Scientist: What does the binder cover on this target, a response regulator transcription factor from Microbacteriaceae?

Colleague: Mostly a helical surface where greasy valines, an isoleucine and a tyrosine sit among arginines and an aspartate, with some loop residues joining in. The binder meets it mainly with β-strands. Both the structures and the outcomes we discuss are computed by a prediction model, and no experiment has tested them.

Scientist: Here are the starting sequences.
Target: LIATAAPHLGGRQTDDAERALADLTAREREIFQLIGQGRTNGEIAAALHLSDSTVKAHVGRVLSKLELRNRVDAVIRAYELGVVGH
Starting binder: SEHDEEEEQVFISNPGELMRILDEIIERALRNRRVKRYYALIMLRTRRRLSLERIRRRFLRRLRRRGLHNASVEVYYTGKEYLIKIVIDFSQ

A model of the two together, with the target as the first chain:
């Protein structure tokens, strides 16, 4: 069922992803997607018309809600959850 | 706390630069040895087909040669780009 190289695996991992994403606000989801696209905080701030400090705070909340240690892991998780690329 | 870790992201499009970029990351990490953990992500967008395991092994070998034996490398392909995660652990 689960292929190691395929980030779009079905089953239990997809259900956990939907649960995790449900905890994010709409703004947090936008930021999470931009993180997955590799945007810096400055680029996110420009795209969303926010200050750098506001983006940093949002990133912190995204990391906390998704139980991620750092931004690098957030990029990888965004790909695993299939939220990157659109 | 937050000062126990540092991280960086590097974007490249030429796989021939991978080892040079790794060397630069190692140099920056060593200048930041005071943190417990240093994270780096290389995002390489290329149409070339690369071996994930070969990249991983080459990176680990270079890290060990530089004395960084408590480090890990994970390599992913997303369909558009390669993601190379490097963790260098300076604690203990």
């Amino acid at each position: 069922l689960i292929a190691t190289a395929a980030p779009h695996l079905g089953g239990r991992q997809t259900d956990d992803a939907e649960r995790a994403l449900a905890d994010l606000t709409a703004r947090e989801r936008e930021i999470f997607q931009l993180i997955g696209q590799g945007r810096t905080n400055g680029e996110i701030a420009a795209a969303l018309h926010l200050s750098d400090s506001t983006v940093k705070a949002h990133v912190g909340r995204v990391l906390s809600k998704l139980e991620l240690r750092n931004r690098v892991d957030a990029v990888i998780r965004a790909y695993e959850l299939g939220v990157v690329g659109h | 706390s937050e000062h126990d870790e540092e991280e960086e992201q590097v974007f490249i499009s030429n796989p021939g630069e991978l080892m040079r970029i790794l060397d630069e990351i190692i140099e920056r990490a060593l200048r930041n040895r005071r943190v417990k953990r240093y994270y780096a992500l290389i995002m390489l967008r290329t149409r070339r087909r690369l071996s994930l395991e070969r990249i991983r092994r080459r990176f680990l070998r270079r890290l060990r040669r530089r004395g960084l034996h408590n480090a890990s490398v994970e390599v992913y392909y997303t369909g558009k780009e390669y993601l190379i995660k490097i963790v260098i652990d300076f604690s203990q």

Scientist: The first variant is K80->R, in a binder loop. What does it do?

Colleague: Predicted affinity is essentially unchanged, so the starting design remains the running best. The binder's K80 only grazes the target's G85, and R80 touches V84 and G85 just as loosely. Both side chains are long and positively charged, which probably explains why so little changes.

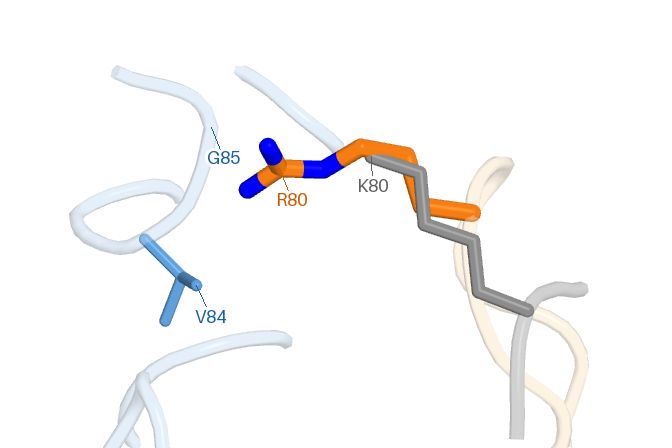
Close-up of K80->R near the target's V84 and G85, with the old side chain gray, the new one orange and the target's residues blue. Here and below, any dashes link polar atoms that lie close in one sampled model; the text counts only contacts that most of the models share.

Scientist: Next is Y76->S, on the binder's third strand.

Colleague: Predicted affinity falls, and the running best stays as it was. Y76 lies against the target's I76, whereas S76 has no steady contact with the target. The modelled pose also shifts: the binder's E5 loses its salt bridge to R69, although L41 gains contact with I76 and E81 with Y79. Serine is probably too small and polar to replace the ring's greasy contact.

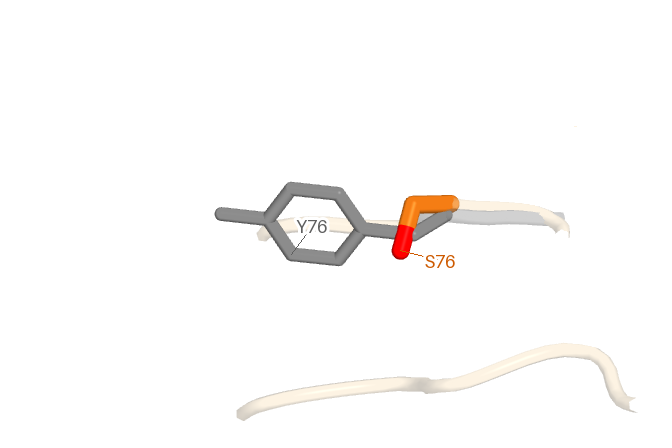
Close-up of Y76->S, with the old binder laid onto the new pose and no target residue close enough to be drawn.

Scientist: And L83->E, on the fourth strand?

Colleague: The modelled interface deteriorates badly, so this variant is not carried forward. L83 rests against the target's Y79. With E83 the model no longer settles on a placement it trusts, so there are no new contacts to read. A likely reason is that a charged group suits this greasy contact poorly.

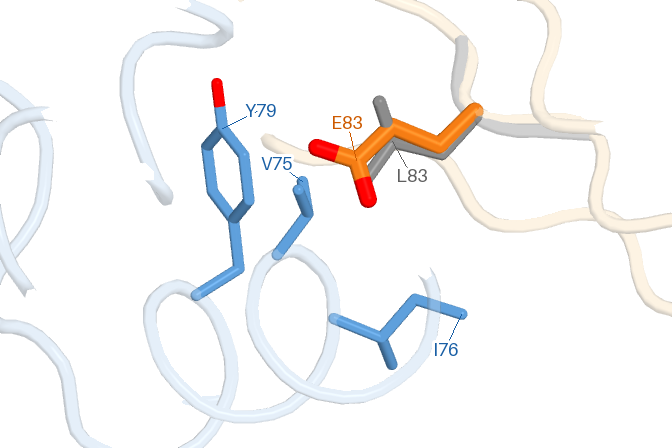
Close-up of L83->E, laid onto the earlier design's pose, with the target's V75, I76 and Y79.

Scientist: What about R37->A, on the second strand?

Colleague: Predicted affinity barely moves, and the running best is kept. R37 sits near the target's R69, positive beside positive. A37 removes that clash of charge but makes no steady contact of its own. The repulsion may therefore cost little here.

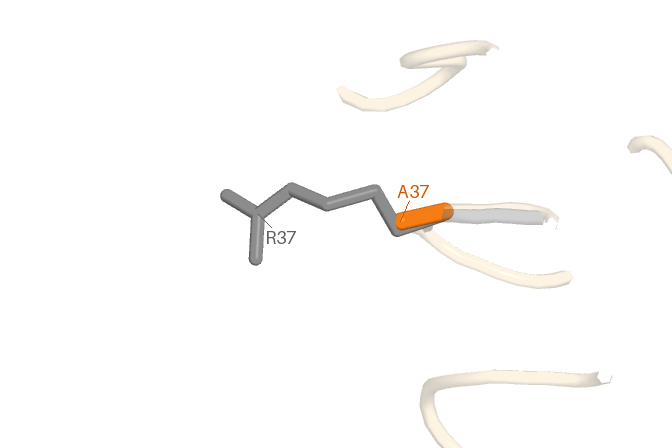
Close-up of R37->A, with the old binder laid onto the new pose and no target residue close enough to be drawn.

Scientist: On the same strand, Y39->D swaps a ring for a small acid.

Colleague: Predicted affinity rises, and this variant becomes the running best. Y39 packs against the target's R69 and N70. D39 instead hydrogen-bonds to N70, while the binder's R37 now packs on R69. D39 also lies near D73, a like charge, but that apparently doesn't cancel the gain. A compact polar side chain seems to suit polar N70 better than the bulky ring.

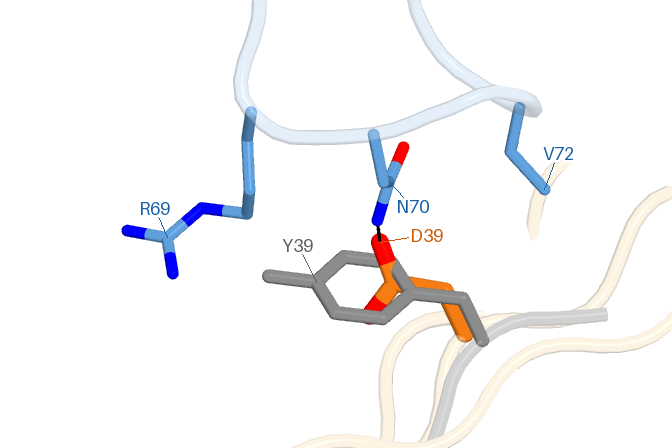
Close-up of Y39->D, with the target's R69, N70 and V72.

Scientist: With D39 in place, what does H3->N do, in a loop near the start of the binder?

Colleague: Predicted affinity stays about level, so the running best doesn't change. Neither H3 nor N3 has a steady contact with the target, which fits the lack of effect.

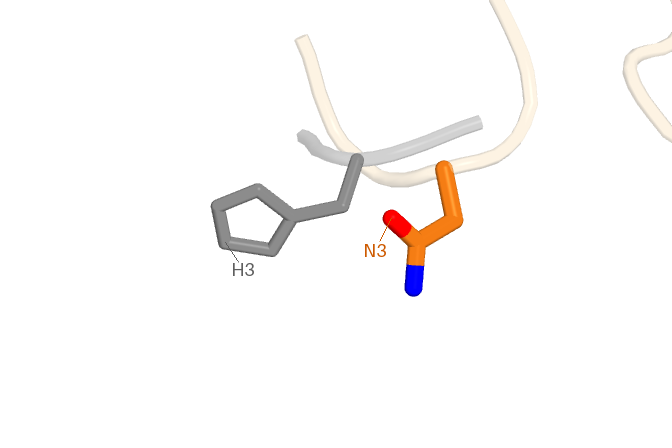
Close-up of H3->N, with no target residue close enough to be drawn.

Scientist: Then E8->L, on the first strand, trades a charge for a greasy side chain.

Colleague: Predicted affinity is lower, and the variant is dropped. Yet E8 and L8 both merely brush the target's V72. The contacts don't explain the loss.

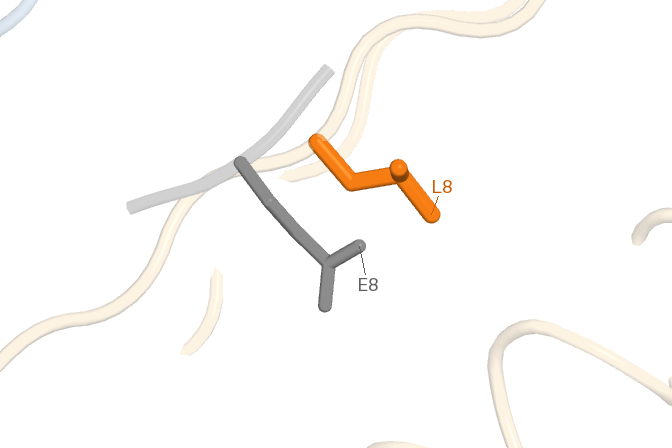
Close-up of E8->L, with no target residue close enough to be drawn.

Scientist: Its neighbor gets a similar replacement, Q9->I.

Colleague: Here the modelled interface improves, and I9 joins D39 in the running best. Q9 lightly touches the target's R71 and V75; I9 touches those and V72, still lightly. There is a price, since the binder's E7 loses its packing on R71 and its hydrogen bond to the backbone of V72. The greasy side chain probably suits the two valines better than glutamine does.

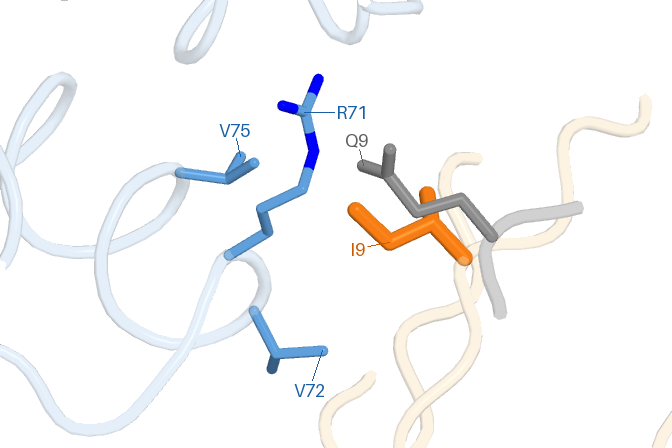
Close-up of Q9->I, with the target's R71, V72 and V75.

Scientist: Further along that strand, how does F11->H fare?

Colleague: Predicted affinity is higher again, so H11 is carried forward with D39 and I9. F11 packs on the target's G38. H11 keeps that packing and adds a hydrogen bond to the backbone of G38. Histidine's ring can offer both flat contact and polarity, which is the likely advantage over phenylalanine.

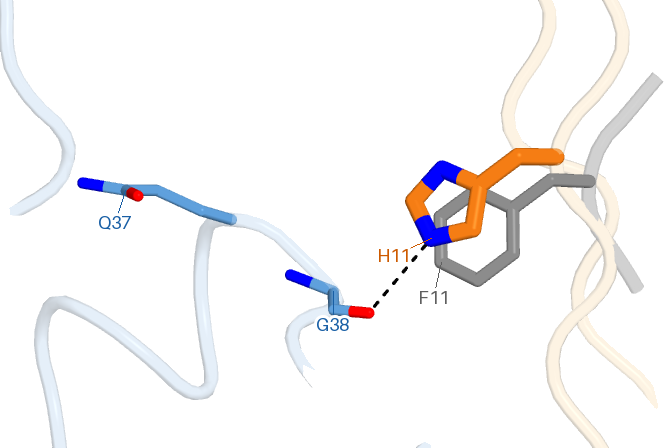
Close-up of F11->H, with the target's Q37 and G38.

Scientist: E7->K reverses a charge on the first strand. What follows?

Colleague: Predicted affinity drops steeply, and the running best stands. E7 packs on the target's N70 and V72, but K7 finds no steady contact. Elsewhere, the binder's L83 gains contact with I76 while K85 loses it. A positive charge is probably unwelcome in a region that already holds the target's R69 and R71.

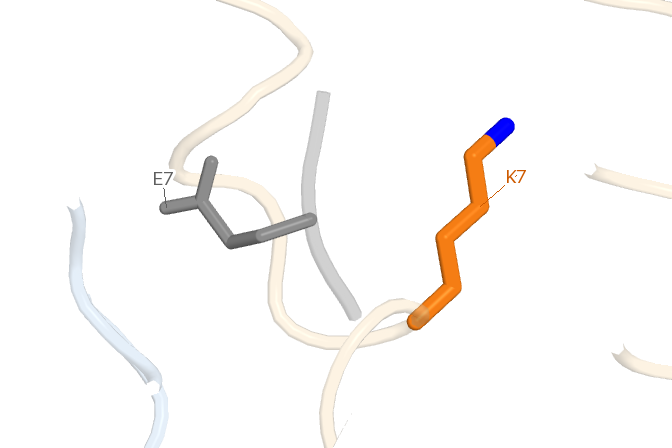
Close-up of E7->K, with the old binder laid onto the new pose and no target residue close enough to be drawn.

Scientist: And E7->D, which keeps the negative charge but shortens the side chain?

Colleague: There is little change in predicted affinity, so E7 stays. D7 keeps its packing on the target's N70 but gives up V72, while the binder's D39 gains packing on N70. Together with the lysine variant, this suggests that the negative charge matters more than the exact length.

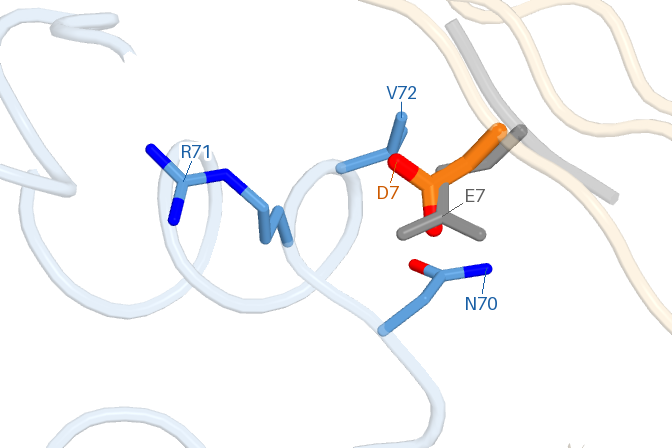
Close-up of E7->D, with the target's N70, R71 and V72.

Scientist: Back to the third strand, this time with Y76->F.

Colleague: Predicted affinity holds steady, and Y76 is retained. In the running best, Y76 packs on the target's L9 and I76; F76 packs on L1 and I76. Serine at this position did worse, so the aromatic ring seems to matter while tyrosine's hydroxyl looks dispensable.

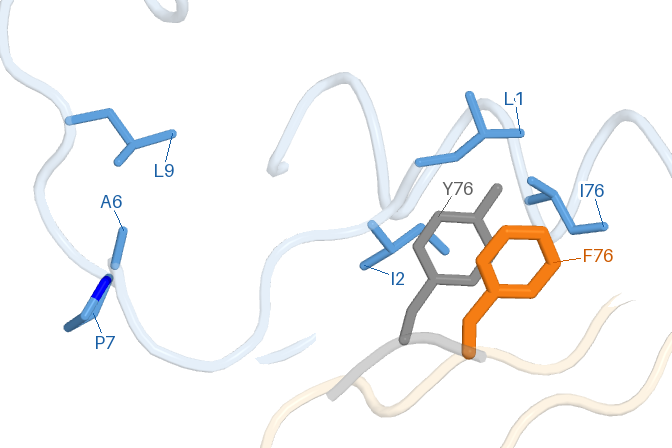
Close-up of Y76->F, with the target's L1, I2, A6, P7, L9 and I76.

Scientist: On the fourth strand, K85->R keeps the positive charge. Is that enough?

Colleague: No, the modelled interface deteriorates and K85 remains. Both side chains form a salt bridge with the target's D73 and pack on V72. K85 also packs on I76, a contact that R85 loses while gaining packing on D73. Arginine's bulkier, more polar end may suit the greasy part of this site less well.

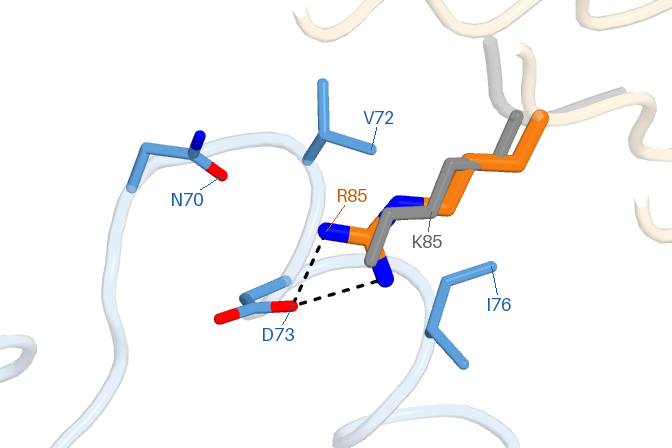
Close-up of K85->R, with the target's N70, V72, D73 and I76.

Scientist: What does L41->E do on the second strand?

Colleague: Predicted affinity falls sharply, so the variant goes no further. L41 packs on the target's V72 and V75. With E41 the model again offers no placement it is confident in, which leaves no contacts to compare. Setting a charge against two valines is the probable problem.

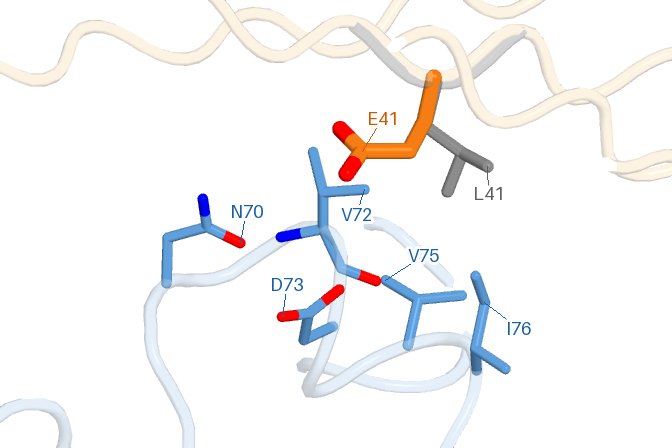
Close-up of L41->E, laid onto the earlier design's pose, with the target's N70, V72, D73, V75 and I76.

Scientist: K85->Y returns to the fourth strand with an uncharged ring.

Colleague: Predicted affinity is far lower, and K85 is kept once more. Y85 packs on the target's V72 and hydrogen-bonds to N70, but the salt bridge to D73 and the packing on I76 are gone. The pose shifts too, with R37 leaving R69 and D39 leaving V72. Tyrosine has no positive charge to pair with D73, which likely accounts for part of the loss.

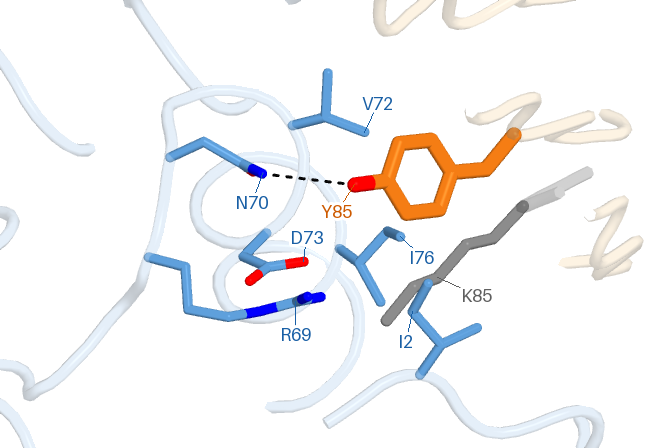
Close-up of K85->Y, with the target's I2, R69, N70, V72, D73 and I76.

Scientist: And E53->T, on the binder's second helix?

Colleague: Predicted affinity is about the same, and the running best is unchanged. Neither E53 nor T53 makes steady contact with the target, so a small effect is unsurprising.

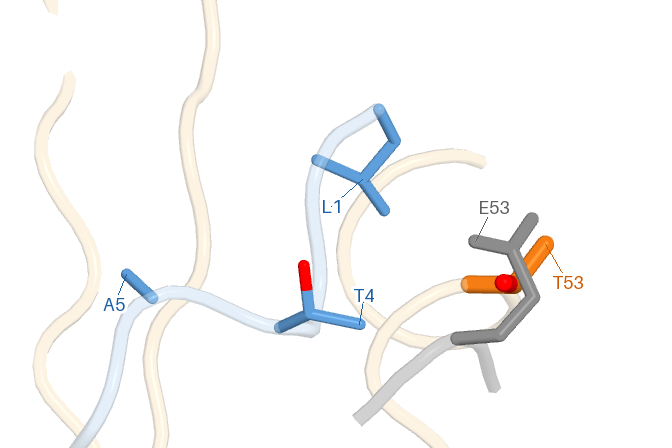
Close-up of E53->T, with the target's L1, T4 and A5.

Scientist: Which design is best overall, and how does it compare with the start?

Colleague: It is the one carrying Y39->D, Q9->I and F11->H. Its predicted affinity is far higher than the starting design's, and the model is confident in its interface.
Final binder: SEHDEEEEIVHISNPGELMRILDEIIERALRNRRVKRYDALIMLRTRRRLSLERIRRRFLRRLRRRGLHNASVEVYYTGKEYLIKIVIDFSQ

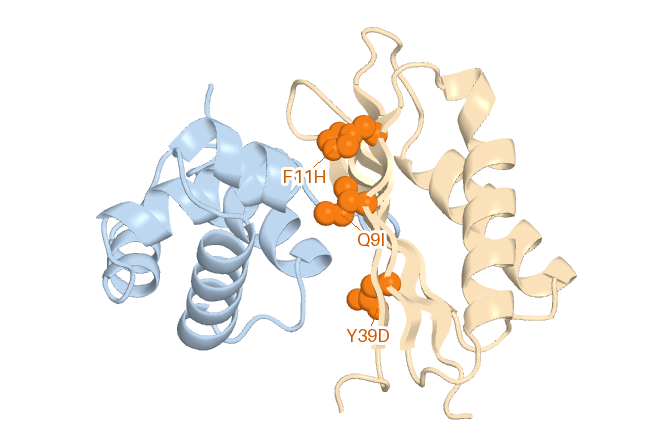
The whole final complex, with the target pale blue, the binder pale orange and the side chains that differ from the start shown as orange spheres.

Scientist: So what does this target want from a binder?

Colleague: At its greasy patch, the predictions favor greasy side chains: L41 against V72 and V75, and L83 against Y79. Glutamate at either position is predicted to be very costly. I9 adds a lighter touch near the valines, but E8->L shows that extra grease doesn't help everywhere. Position 76 favors an aromatic ring, tyrosine or phenylalanine, over small serine.

Charge matters around that patch. Position 85 favors lysine, which pairs with D73 while packing on V72 and I76; arginine keeps the pairing yet does worse, and tyrosine does much worse. Position 7 favors an acid of either length, and lysine there is best avoided. E5 pairs with R69, though no variant replaces it directly.

For polar spots, the predictions favor a small acid at position 39, beside N70, and a histidine at position 11, where it can both pack on G38 and bond to its backbone. Positions 3 and 53, which lack steady contacts, tolerate the replacements tried, as do 37 and 80. In short, match grease with grease, answer D73 with lysine, and keep acids facing the arginine-rich side.